# A nanobody against an OmpR family regulator from Rhodanobacter

The surface this nanobody covers is a largely hydrophobic helix face, edged with acidic residues and bordered by a loop carrying proline and tyrosine. It belongs to a DNA-binding OmpR family response regulator from an unclassified Rhodanobacter, possibly just one domain of the protein. All structures and binding effects here are computed rather than measured, and may be mistaken.

Target sequence: MTYKPRVLMVEDEVFIAMVLDDLLSDAGYEVHGVTSLAEGLRVSKIDGFDAAILDVNLGRDLVFPLAEQLREQGVPFVFASGYGKEEIPQDFHNYETLLKPYDSKTMLKAVATLLCDREKV

Starting nanobody: QVQLVESGGGSVQAGGSLRLSCAASGYTSSIYLMGWFRQAPGKEREGVAALNRDGSKTYYADSVKGRFTVSLDNAKNTVYLQMNSLKPEDTALYYCAAVVLFPPGEFPGRIYLYWGQGTQVTVSA

This is the structural model for those sequences.
């Protein structure tokens, strides 16, 4: 039985989340998708993840409380943003940000890179 | 560019049925999946049902499972929503939506979401 890296995916647009789940699963990852900040905070406290993809704008919430929690847990992540680094607090600017609409190939490379870097941490 | 045109909305009594259609035109070869959103007055838009092009993966909101069926005619680039056992809480503006990976060919491309102008469904008690 081969271990699949576990990826947390936070995306409030359910059809986009369905596409991302499909692409990440096909790349060999175990995907756990959530559509809200509250659910993301809950699952990250009770489950272990190897990497995360965080959509910055989740409707009425921004993802940053979850980003803080994942940083404290040592879980590497990338942001997805419609506005780029301008909407991201300065202390998170060292994390990669994918500008929407992003290339899905670029997204898959970003996740693969996160998983390699996690092994070094 | 993809254009989406919904039809089939209308008024029906609770317990009745409606079938929505959505025809896609333009660069339809780039469509990865199609489906339906709805928005009731004063509420946030919610996903209702979707499927990918080969029908191997489907999504249904919990509130519609067992009552609604999504299907796709790839030859016509048309997605359907069969709505049975309709309830007053199903009253909403229903939007067809498509997720597009563009440009095609280089797999995968950029991820875009398009939706139409909507068709009204009204369910009387």
């Amino acid at each position: 039985m081969t271990y699949k890296p576990r990826v947390l995916m936070v995306e409030d647009e359910v059809f986009i989340a369905m596409v991302l789940d499909d692409l990440l699963s096909d790349a060999g990852y175990e995907v756990h998708g959530v559509t809200s900040l509250a659910e993301g905070l809950r699952v990250s406290k009770i489950d272990g993840f190897d990497a995360a993809i965080l959509d910055v704008n989740l409707g009425r919430d921004l993802v940053f409380p979850l980003a803080e929690q994942l940083r404290e847990q040592g879980v590497p992540f990338v942001f997805a943003s419609g506005y780029g680094k301008e909407e991201i607090p300065q202390d998170f600017h060292n994390y990669e940000t994918l500008l929407k609409p992003y290339d899905s190939k670029t997204m898959l490379k970003a996740v693969a890179t996160l998983l390699c870097d996690r092994e070094k941490v | 560019q993809v254009q989406l045109v919904e039809s089939g909305g209308g008024s029906v009594q609770a317990g009745g049925s409606l079938r929505l259609s959505c025809a896609a035109s333009g660069y339809t070869s780039s469509i990865y999946l199609m489906g339906w959103f709805r928005q009731a007055p004063g509420k946030e838009r919610e996903g209702v049902a979707a499927l990918n092009r080969d029908g191997s993966k489907t999504y249904y909101a919990d509130s519609v499972k067992g009552r609604f069926t999504v299907s796709l005619d790839n030859a016509k680039n048309t997605v359907y929503l069969q709505m049975n056992s309709l309830k007053p809480e199903d009253t909403a503006l229903y939007y067809c939506a498509a997720v597009v990976l563009f440009p095609p060919g280089e797999f995968p491309g950029r991820i875009y979401l398009y939706w139409g102008q909507g068709t009204q469904v009204t369910v009387s008690a």

Numbering is sequential along each chain, not an antibody scheme. At the start, all three CDRs meet the target's helix between Val14 and Leu23, and CDR3 also runs along target residues Pro101 to Ser104. Each design is compared with the baseline, the best design so far. Substituted residues are always the nanobody's, and the partners they touch are the target's.

## The helix rim and the CDR3 contacts

Design 1 is p.Tyr32Gly/p.Asn52Glu/p.Tyr112Phe. Tyr32 lies against Val19 and hydrogen-bonds to Asp22, Asn52 grazes Met18, and Tyr112 rests on Pro101. The combination is predicted to diminish binding sharply. No reliable complex emerges, so the cause is uncertain, but glycine removes all side-chain cover from Val19, and glutamate brings negative charge toward an acidic rim.

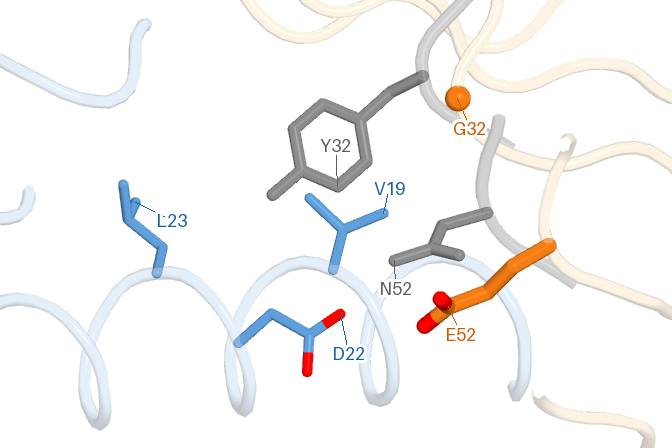
Substitutions p.Tyr32Gly/p.Asn52Glu near target Val19, Asp22 and Leu23, with old side chains gray, new ones orange and target residues blue. Throughout, dashed lines are the polar contacts of just the one model drawn; the discussion ignores those that don't recur across predictions.

In design 2, p.Gly109Ser/p.Arg110Lys, the changes fall in CDR3, where Gly109 hydrogen-bonds to Ser104 and Arg110 bonds to the Pro101 backbone while lying along Tyr102 and Asp103. Predicted binding is essentially unchanged, and the baseline stays. Ser109 keeps the backbone pairing with Ser104, and Lys110 covers the same loop without arginine's hydrogen bond, which suggests that bond is dispensable.

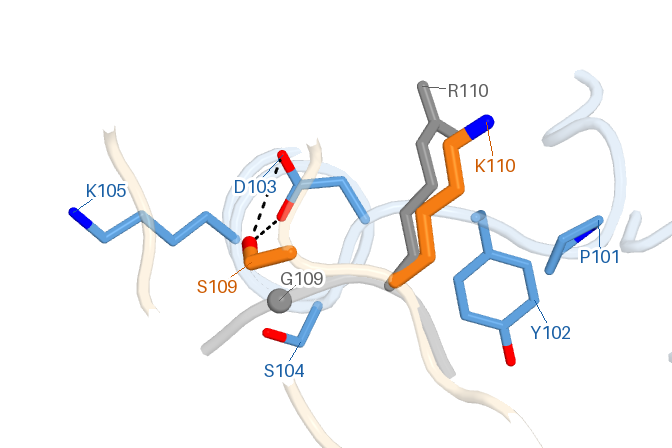
Substitutions p.Gly109Ser/p.Arg110Lys beside target residues Pro101 to Lys105.

Design 3 carries p.Thr58Ile/p.Leu113Phe. Thr58 in CDR2 only brushes Met18, while Leu113 in CDR3 leans on Glu13. This pair is predicted to diminish binding. Ile58 stays marginal and Phe113 meets Phe15 instead of Glu13. An aromatic pairing looks attractive, so the contacts leave the loss unexplained.

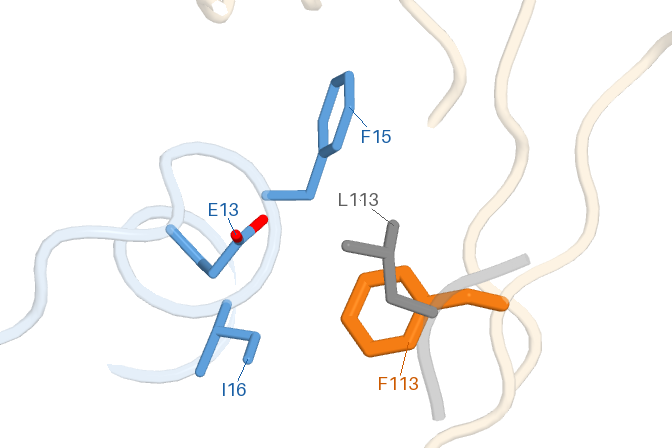
Substitution p.Leu113Phe with target Glu13, Phe15 and Ile16.

Design 4, p.Pro103Leu/p.Glu106Phe, alters CDR3 residues that have no lasting contact with the target. It is predicted to boost binding and becomes the baseline. Leu103 still has no steady partner, and Phe106 just reaches Tyr102, Asp103 and Ser104. The wider interface shifts, however: nanobody Phe107 now sits between the helix and the loop, and nanobody Lys57 pairs with Asp21 rather than Asp22. Removing a proline may let CDR3 settle differently, and removing a negative charge near target Asp103 may also help.

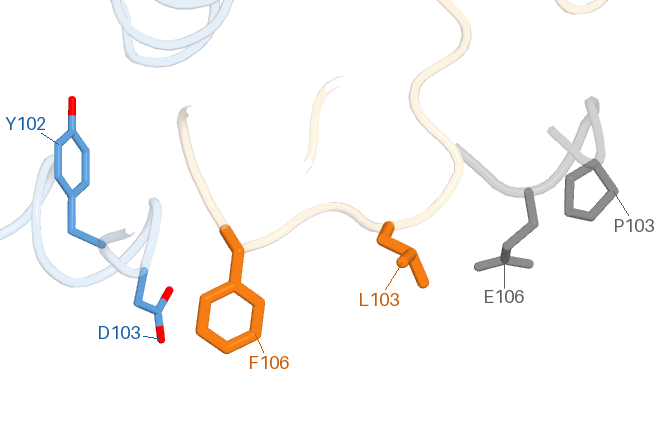
Substitutions p.Pro103Leu/p.Glu106Phe near target Tyr102 and Asp103, with the old binder laid onto the new pose.

## The helix face and the groove beside it

Design 5 combines p.Tyr32Asp/p.Tyr59Gln/p.Ile111Leu. Tyr32 still meets Val19 and Asp22, and Ile111 touches Val19. Tyr59 in CDR2 spreads over Met9, Val14, Ala17, Met18 and Gly33 and hydrogen-bonds to Asp21. A steep fall in binding is predicted, with no dependable placement of the nanobody. Aspartate could be repelled by target Asp22, and glutamine probably cannot replace tyrosine's broad, flat surface.

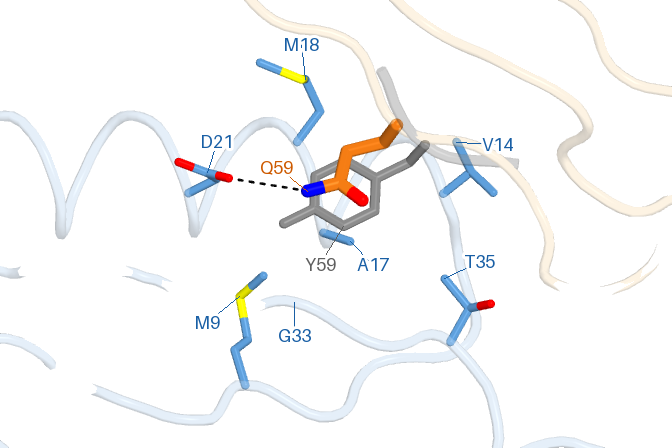
Substitution p.Tyr59Gln with target Met9, Val14, Ala17, Met18, Asp21, Gly33 and Thr35.

Next comes design 6, p.Ala50Phe/p.Phe107Leu. Ala50 in CDR2 fits against Val14 and Phe15. Phe107 occupies the groove formed by Ile16, Val19, Leu20, Leu23 and Tyr102, pairing its backbone with that of Tyr102. The substitutions are predicted to diminish binding greatly, and the complex cannot be modelled with confidence. A ring at 50 may crowd the helix, while leucine may fill the groove less well.

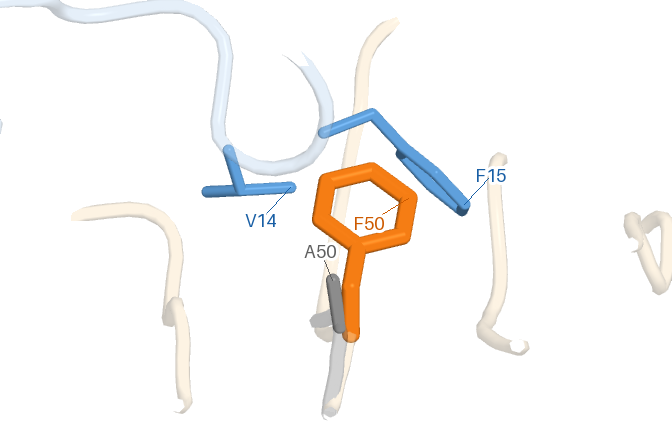
Substitution p.Ala50Phe beside target Val14 and Phe15, with the variant laid onto the earlier pose.

In design 7, p.Thr58Asn/p.Leu101Tyr/p.Phe106Trp, all the sites are peripheral: Thr58 skims Met18, Leu101 in CDR3 has no steady partner, and Phe106 lightly touches Tyr102 through Ser104. Binding is predicted to diminish markedly. Tyr101 gains a hydrogen bond to Ser104, Trp106 drifts out of contact, and Asn58 remains marginal. These small changes do not account for so large a loss, though the bulkier residues might reshape CDR3.

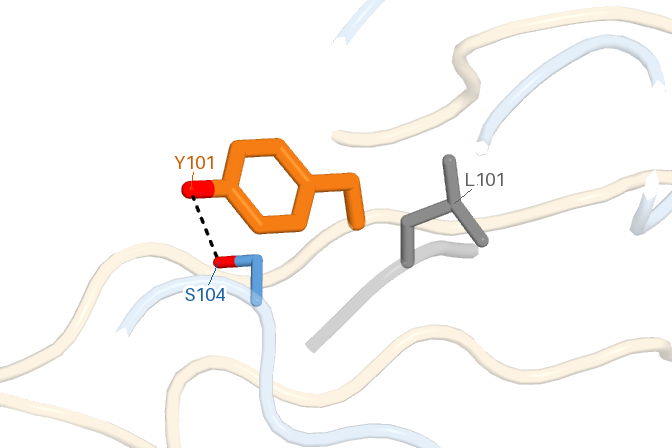
Substitution p.Leu101Tyr near target Ser104, with the old binder laid onto the new pose.

Design 8 is p.Leu33Val/p.Lys57Ser/p.Phe107Asn. Leu33 in CDR1 covers Phe15 and Met18, Lys57 lies along Met18 and forms a salt bridge with Asp21, and Phe107 fills the groove. The model predicts diminished binding. Val33 keeps its predecessor's partners and adds Val19, but Ser57 has no salt bridge, Asn107 leaves the groove, and nanobody Tyr59 loses Met18. The lost charge pair and lost hydrophobic burial are both plausible causes.

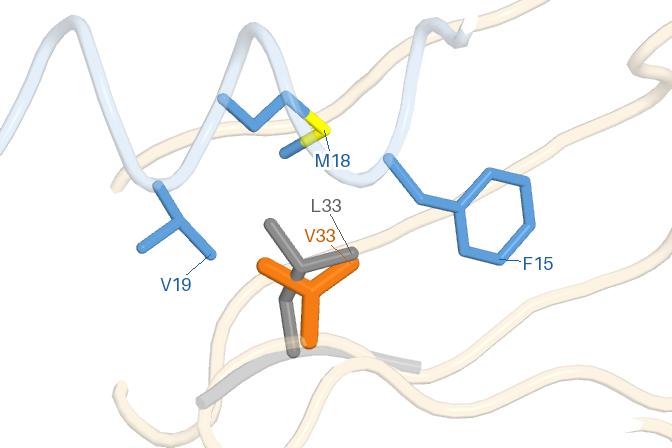
Substitution p.Leu33Val with target Phe15, Met18 and Val19, with the old binder laid onto the new pose.

Design 9, p.Leu33Ala/p.Phe107Tyr/p.Arg110Gln, revisits Leu33 on Phe15 and Met18 and Phe107 in the groove, along with Arg110, which by now has no steady contact. Together they are predicted to boost binding, giving a new baseline. Ala33 only grazes Met18, Tyr107 moves onto Pro101, Tyr102 and Asp103, and Gln110 rests on Pro101. Nanobody Phe106 and Pro108 gain Val19 and Leu20, respectively. CDR3 seems to share out the surface differently, with the more polar ring on the loop and its neighbors on the greasy helix.

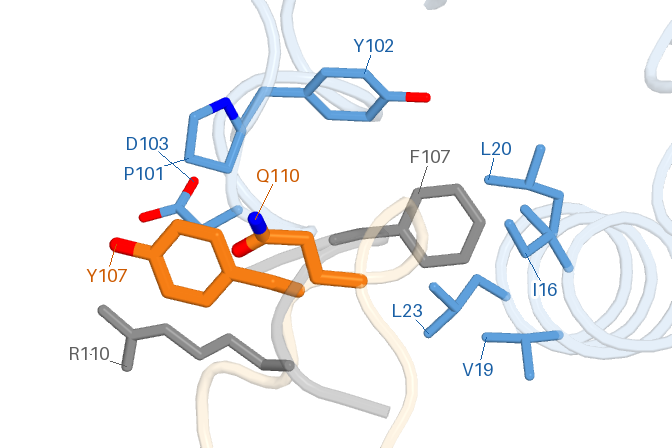
Substitutions p.Phe107Tyr/p.Arg110Gln with target Ile16, Val19, Leu20, Leu23 and Pro101 to Asp103.

## Around target Phe15 and Glu11

Design 10 brings p.Gly55Lys/p.Leu113Ile. Gly55 in CDR2 has no steady target contact, and Leu113 now lies against Phe15. The predicted result is strongly diminished binding. Lys55 finds no partner and Ile113 keeps Phe15. Elsewhere, gains on the helix accompany the loss of nanobody Lys57's contact with Met18 and nanobody Pro108's with Leu23. The cause is unclear, but replacing glycine could strain the CDR2 turn, and isoleucine's branching could disturb the base of CDR3.

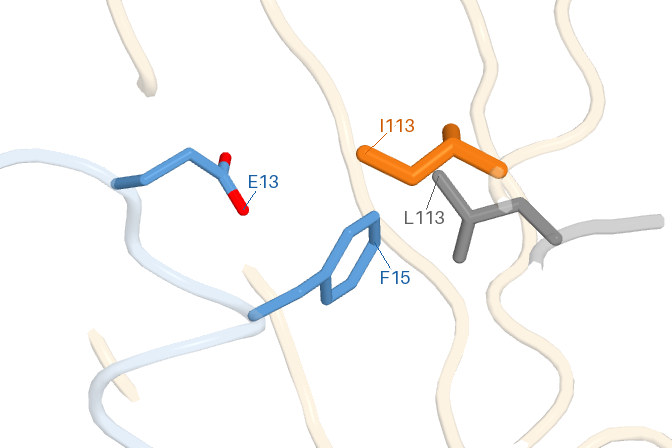
Substitution p.Leu113Ile beside target Glu13 and Phe15.

Design 11 is p.Met34Ile/p.Gly109His/p.Tyr112Val. Met34 in CDR1 hardly reaches Phe15, Gly109 just brushes Ile16, and Tyr112 no longer has a steady partner. This set is predicted to boost binding and is carried forward. His109 hydrogen-bonds to Glu11 and nestles against Ile16, Lys100 and Tyr102, while Ile34 and Val112 add no contacts and nanobody Ile111 loses Ile16. Histidine is the likeliest contributor, since its compact polar ring suits a partly charged recess, but it is not tested alone.

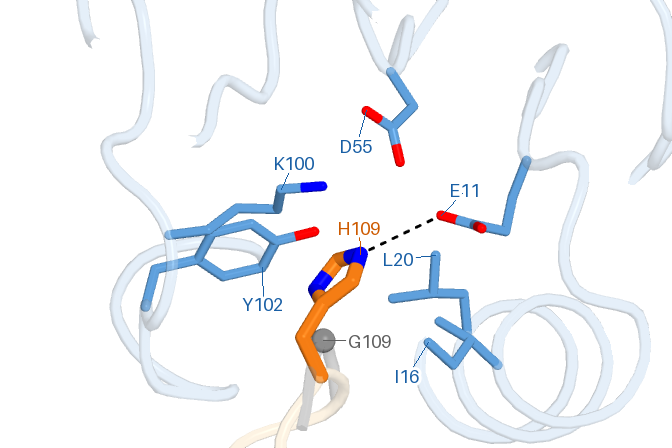
Substitution p.Gly109His among target Glu11, Ile16, Leu20, Asp55, Lys100 and Tyr102.

Design 12, p.Tyr32Ile/p.Ala50Ser, changes the tyrosine that meets Val19 and Asp22 and the alanine against Val14 and Phe15. A boost in binding is predicted, and this becomes the baseline. Ser50 keeps alanine's contacts and adds a hydrogen bond to the Val14 backbone, plausibly satisfying an exposed polar group with little extra bulk. Ile32 only skims Met18 and Val19, and nanobody Ala33 settles onto Met18. Tyrosine's bond to Asp22 therefore appears unnecessary here, so its loss alone may not explain designs 1 and 5.

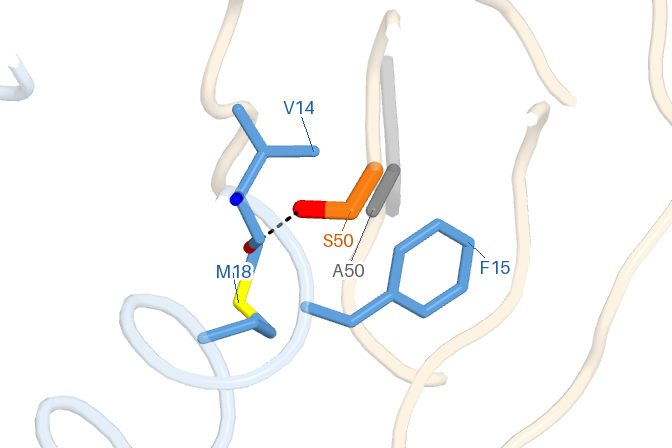
Substitution p.Ala50Ser with target Val14, Phe15 and Met18.

In design 13, p.Ile34Met/p.Lys57Ser/p.His109Gly, Ile34 is marginal to Phe15, Lys57 bridges to Asp21, and His109 holds Glu11 and its surrounding recess. Binding is predicted to diminish severely, and no trustworthy pose results. Met34 and Gly109 both occur in earlier baselines, so restoring them while also giving up the salt bridge may be more than the interface tolerates.

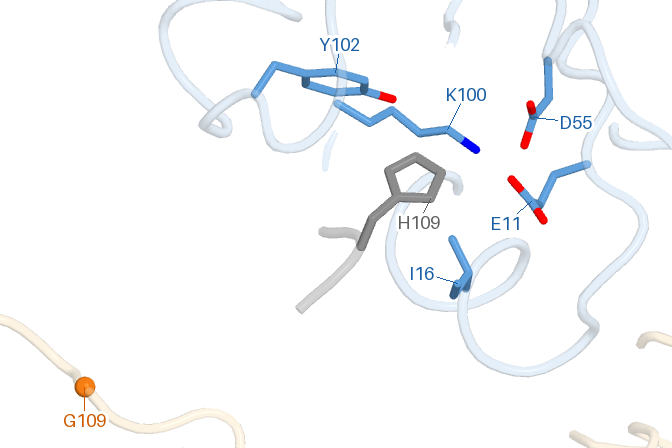
Substitution p.His109Gly with target Glu11, Ile16, Asp55, Lys100 and Tyr102, with the variant laid onto the earlier pose.

## Target Met18 and the flanking sites

Design 14 introduces p.Ser50Phe/p.Tyr59Trp/p.His109Tyr. Ser50 hydrogen-bonds to the Val14 backbone, Tyr59 spans the helix, Gly33 and Thr35 while bonding to Asp21, and His109 bonds to Glu11. These larger rings are predicted to diminish binding heavily. Tyr109 retains Glu11, but Phe50 loses the hydrogen bond as it reaches Met18, and Trp59 touches only Val14. Nanobody Asn52 and Lys57 also let go of Met18, suggesting that added bulk levers CDR2 off the helix.

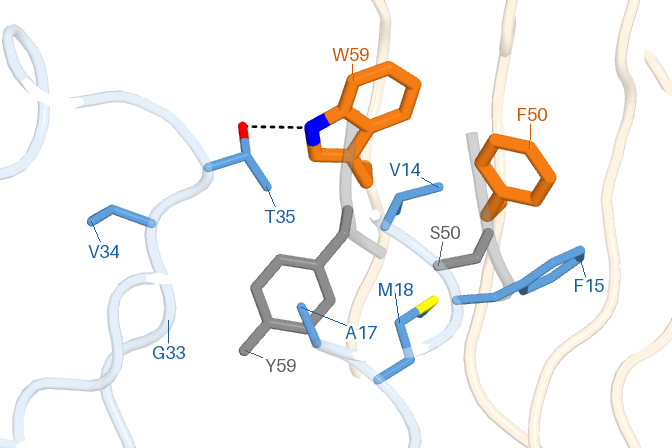
Substitutions p.Ser50Phe/p.Tyr59Trp with target Val14, Phe15, Ala17, Met18 and Gly33 to Thr35.

Design 15 is p.Asn52Ser/p.Pro108Trp. Asn52 rests on Met18, and Pro108 sits among Leu20, Leu23 and Tyr102 through Ser104. The pair is predicted to diminish binding. Ser52 keeps Met18, while Trp108 reaches Ile16, Val19 and Leu20 and bonds to the Tyr102 backbone. Its neighbors appear to pay for that: nanobody Tyr107 loses Pro101 and Tyr102, and nanobody His109 loses its bond to Glu11.

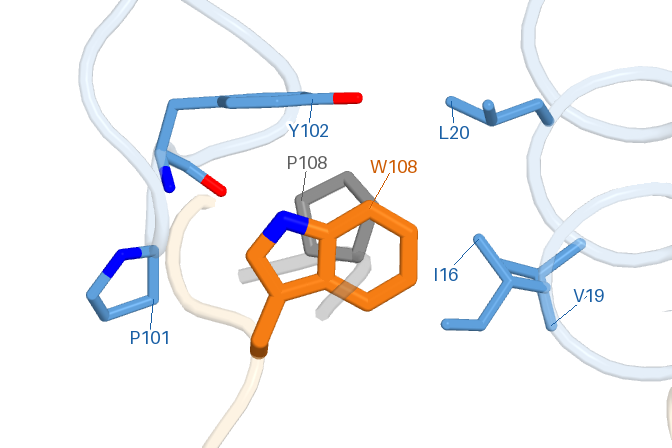
Substitution p.Pro108Trp with target Ile16, Val19, Leu20, Pro101 and Tyr102, with the old binder laid onto the new pose.

With design 16, p.Ile34Thr/p.Asn52Tyr, the residues replaced are Ile34, at the fringe of Phe15, and Asn52, on Met18. Predicted binding diminishes steeply. Tyr52 extends to Asp22, but nanobody Tyr59 loses its bond to Asp21 and nanobody Tyr60 its backbone bond to Thr35. The ring may displace CDR2. Thr34 remains marginal, although its polarity could unsettle the nanobody's own core.

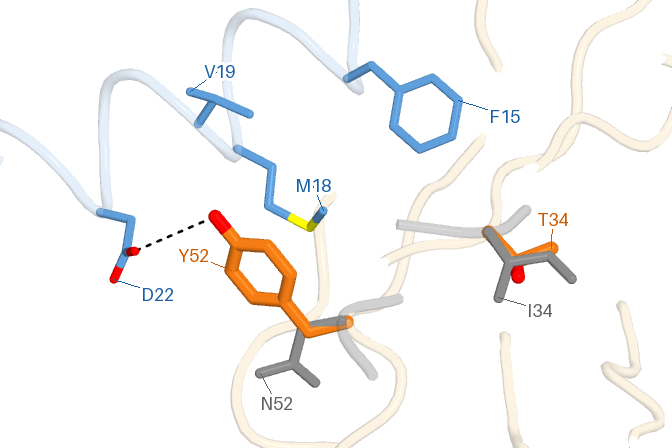
Substitutions p.Ile34Thr/p.Asn52Tyr near target Phe15, Met18, Val19 and Asp22, with the old binder laid onto the new pose.

Design 17 pairs p.Ala33Tyr/p.Leu113Ile, where Ala33 touches Met18 and Leu113 touches Phe15. It is predicted to diminish binding by a wide margin. Tyr33 covers Phe15, Met18 and Val19 and hydrogen-bonds to Asp22 and the Met18 backbone, while Ile113 keeps Phe15 and nanobody Asn52 loses Met18. The richer contacts do not explain the loss. Crowding at 33 is possible, and Ile113 is suspect because it also appears in design 10.

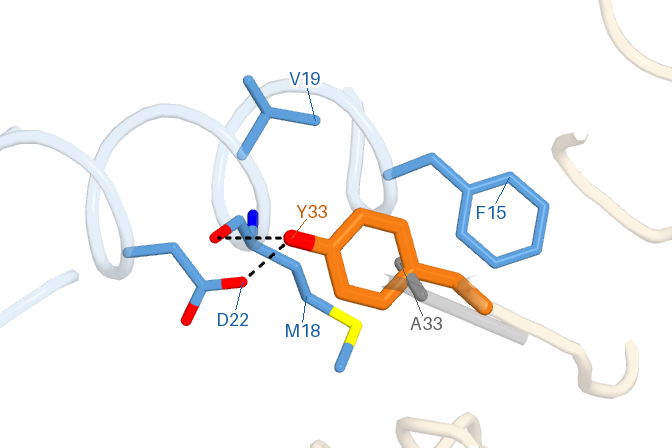
Substitution p.Ala33Tyr with target Phe15, Met18, Val19 and Asp22.

## The whole interface

The best overall is design 12, which accumulates the substitutions of designs 4, 9, 11 and 12. It is predicted to bind far better than the starting nanobody, with a confidently modelled interface.

Final nanobody: QVQLVESGGGSVQAGGSLRLSCAASGYTSSIIAIGWFRQAPGKEREGVASLNRDGSKTYYADSVKGRFTVSLDNAKNTVYLQMNSLKPEDTALYYCAAVVLFLPGFYPHQIVLYWGQGTQVTVSA

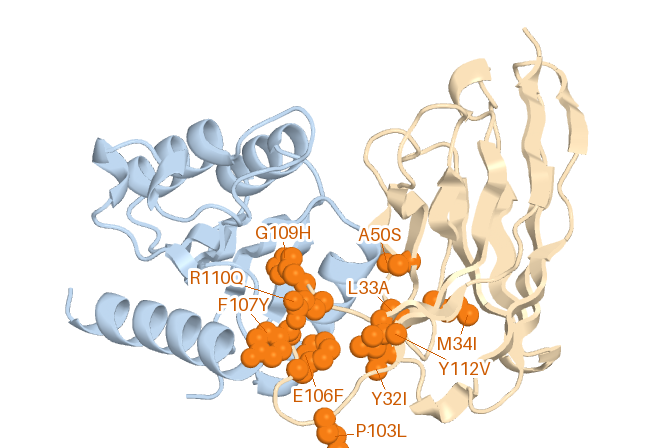
The final complex, with the target pale blue, the nanobody pale orange and side chains that differ from the start as orange spheres.

The predictions favor close hydrophobic cover of target Phe15, supplied by nanobody Phe37, Ala97, Val99, Ile111 and Leu113. Facing target Val14 and Met18, they favor small residues on the nanobody: Ala33, Ser50 with its hydrogen bond, and Asn52. Target Asp21 is best served by nanobody Lys57 for charge and Tyr59 for a hydrogen bond and a broad flat surface.

Between the target's helix and its Lys100 to Ser104 stretch, the favored CDR3 has aromatic rings at 106 and 107, compact proline at 108, and histidine at 109 to reach target Glu11. Gln110 completes the cover of target Pro101.

The predictions argue against large rings at nanobody positions 33, 50, 52 and 108, tryptophan at 59 or 106, glycine or aspartate at 32, and replacing Lys57, Leu113 or the ring at 107 with the alternatives that fared poorly above. Every design changes several residues, so these preferences are inferences. Across them, a new contact seems most useful when the neighboring ones survive.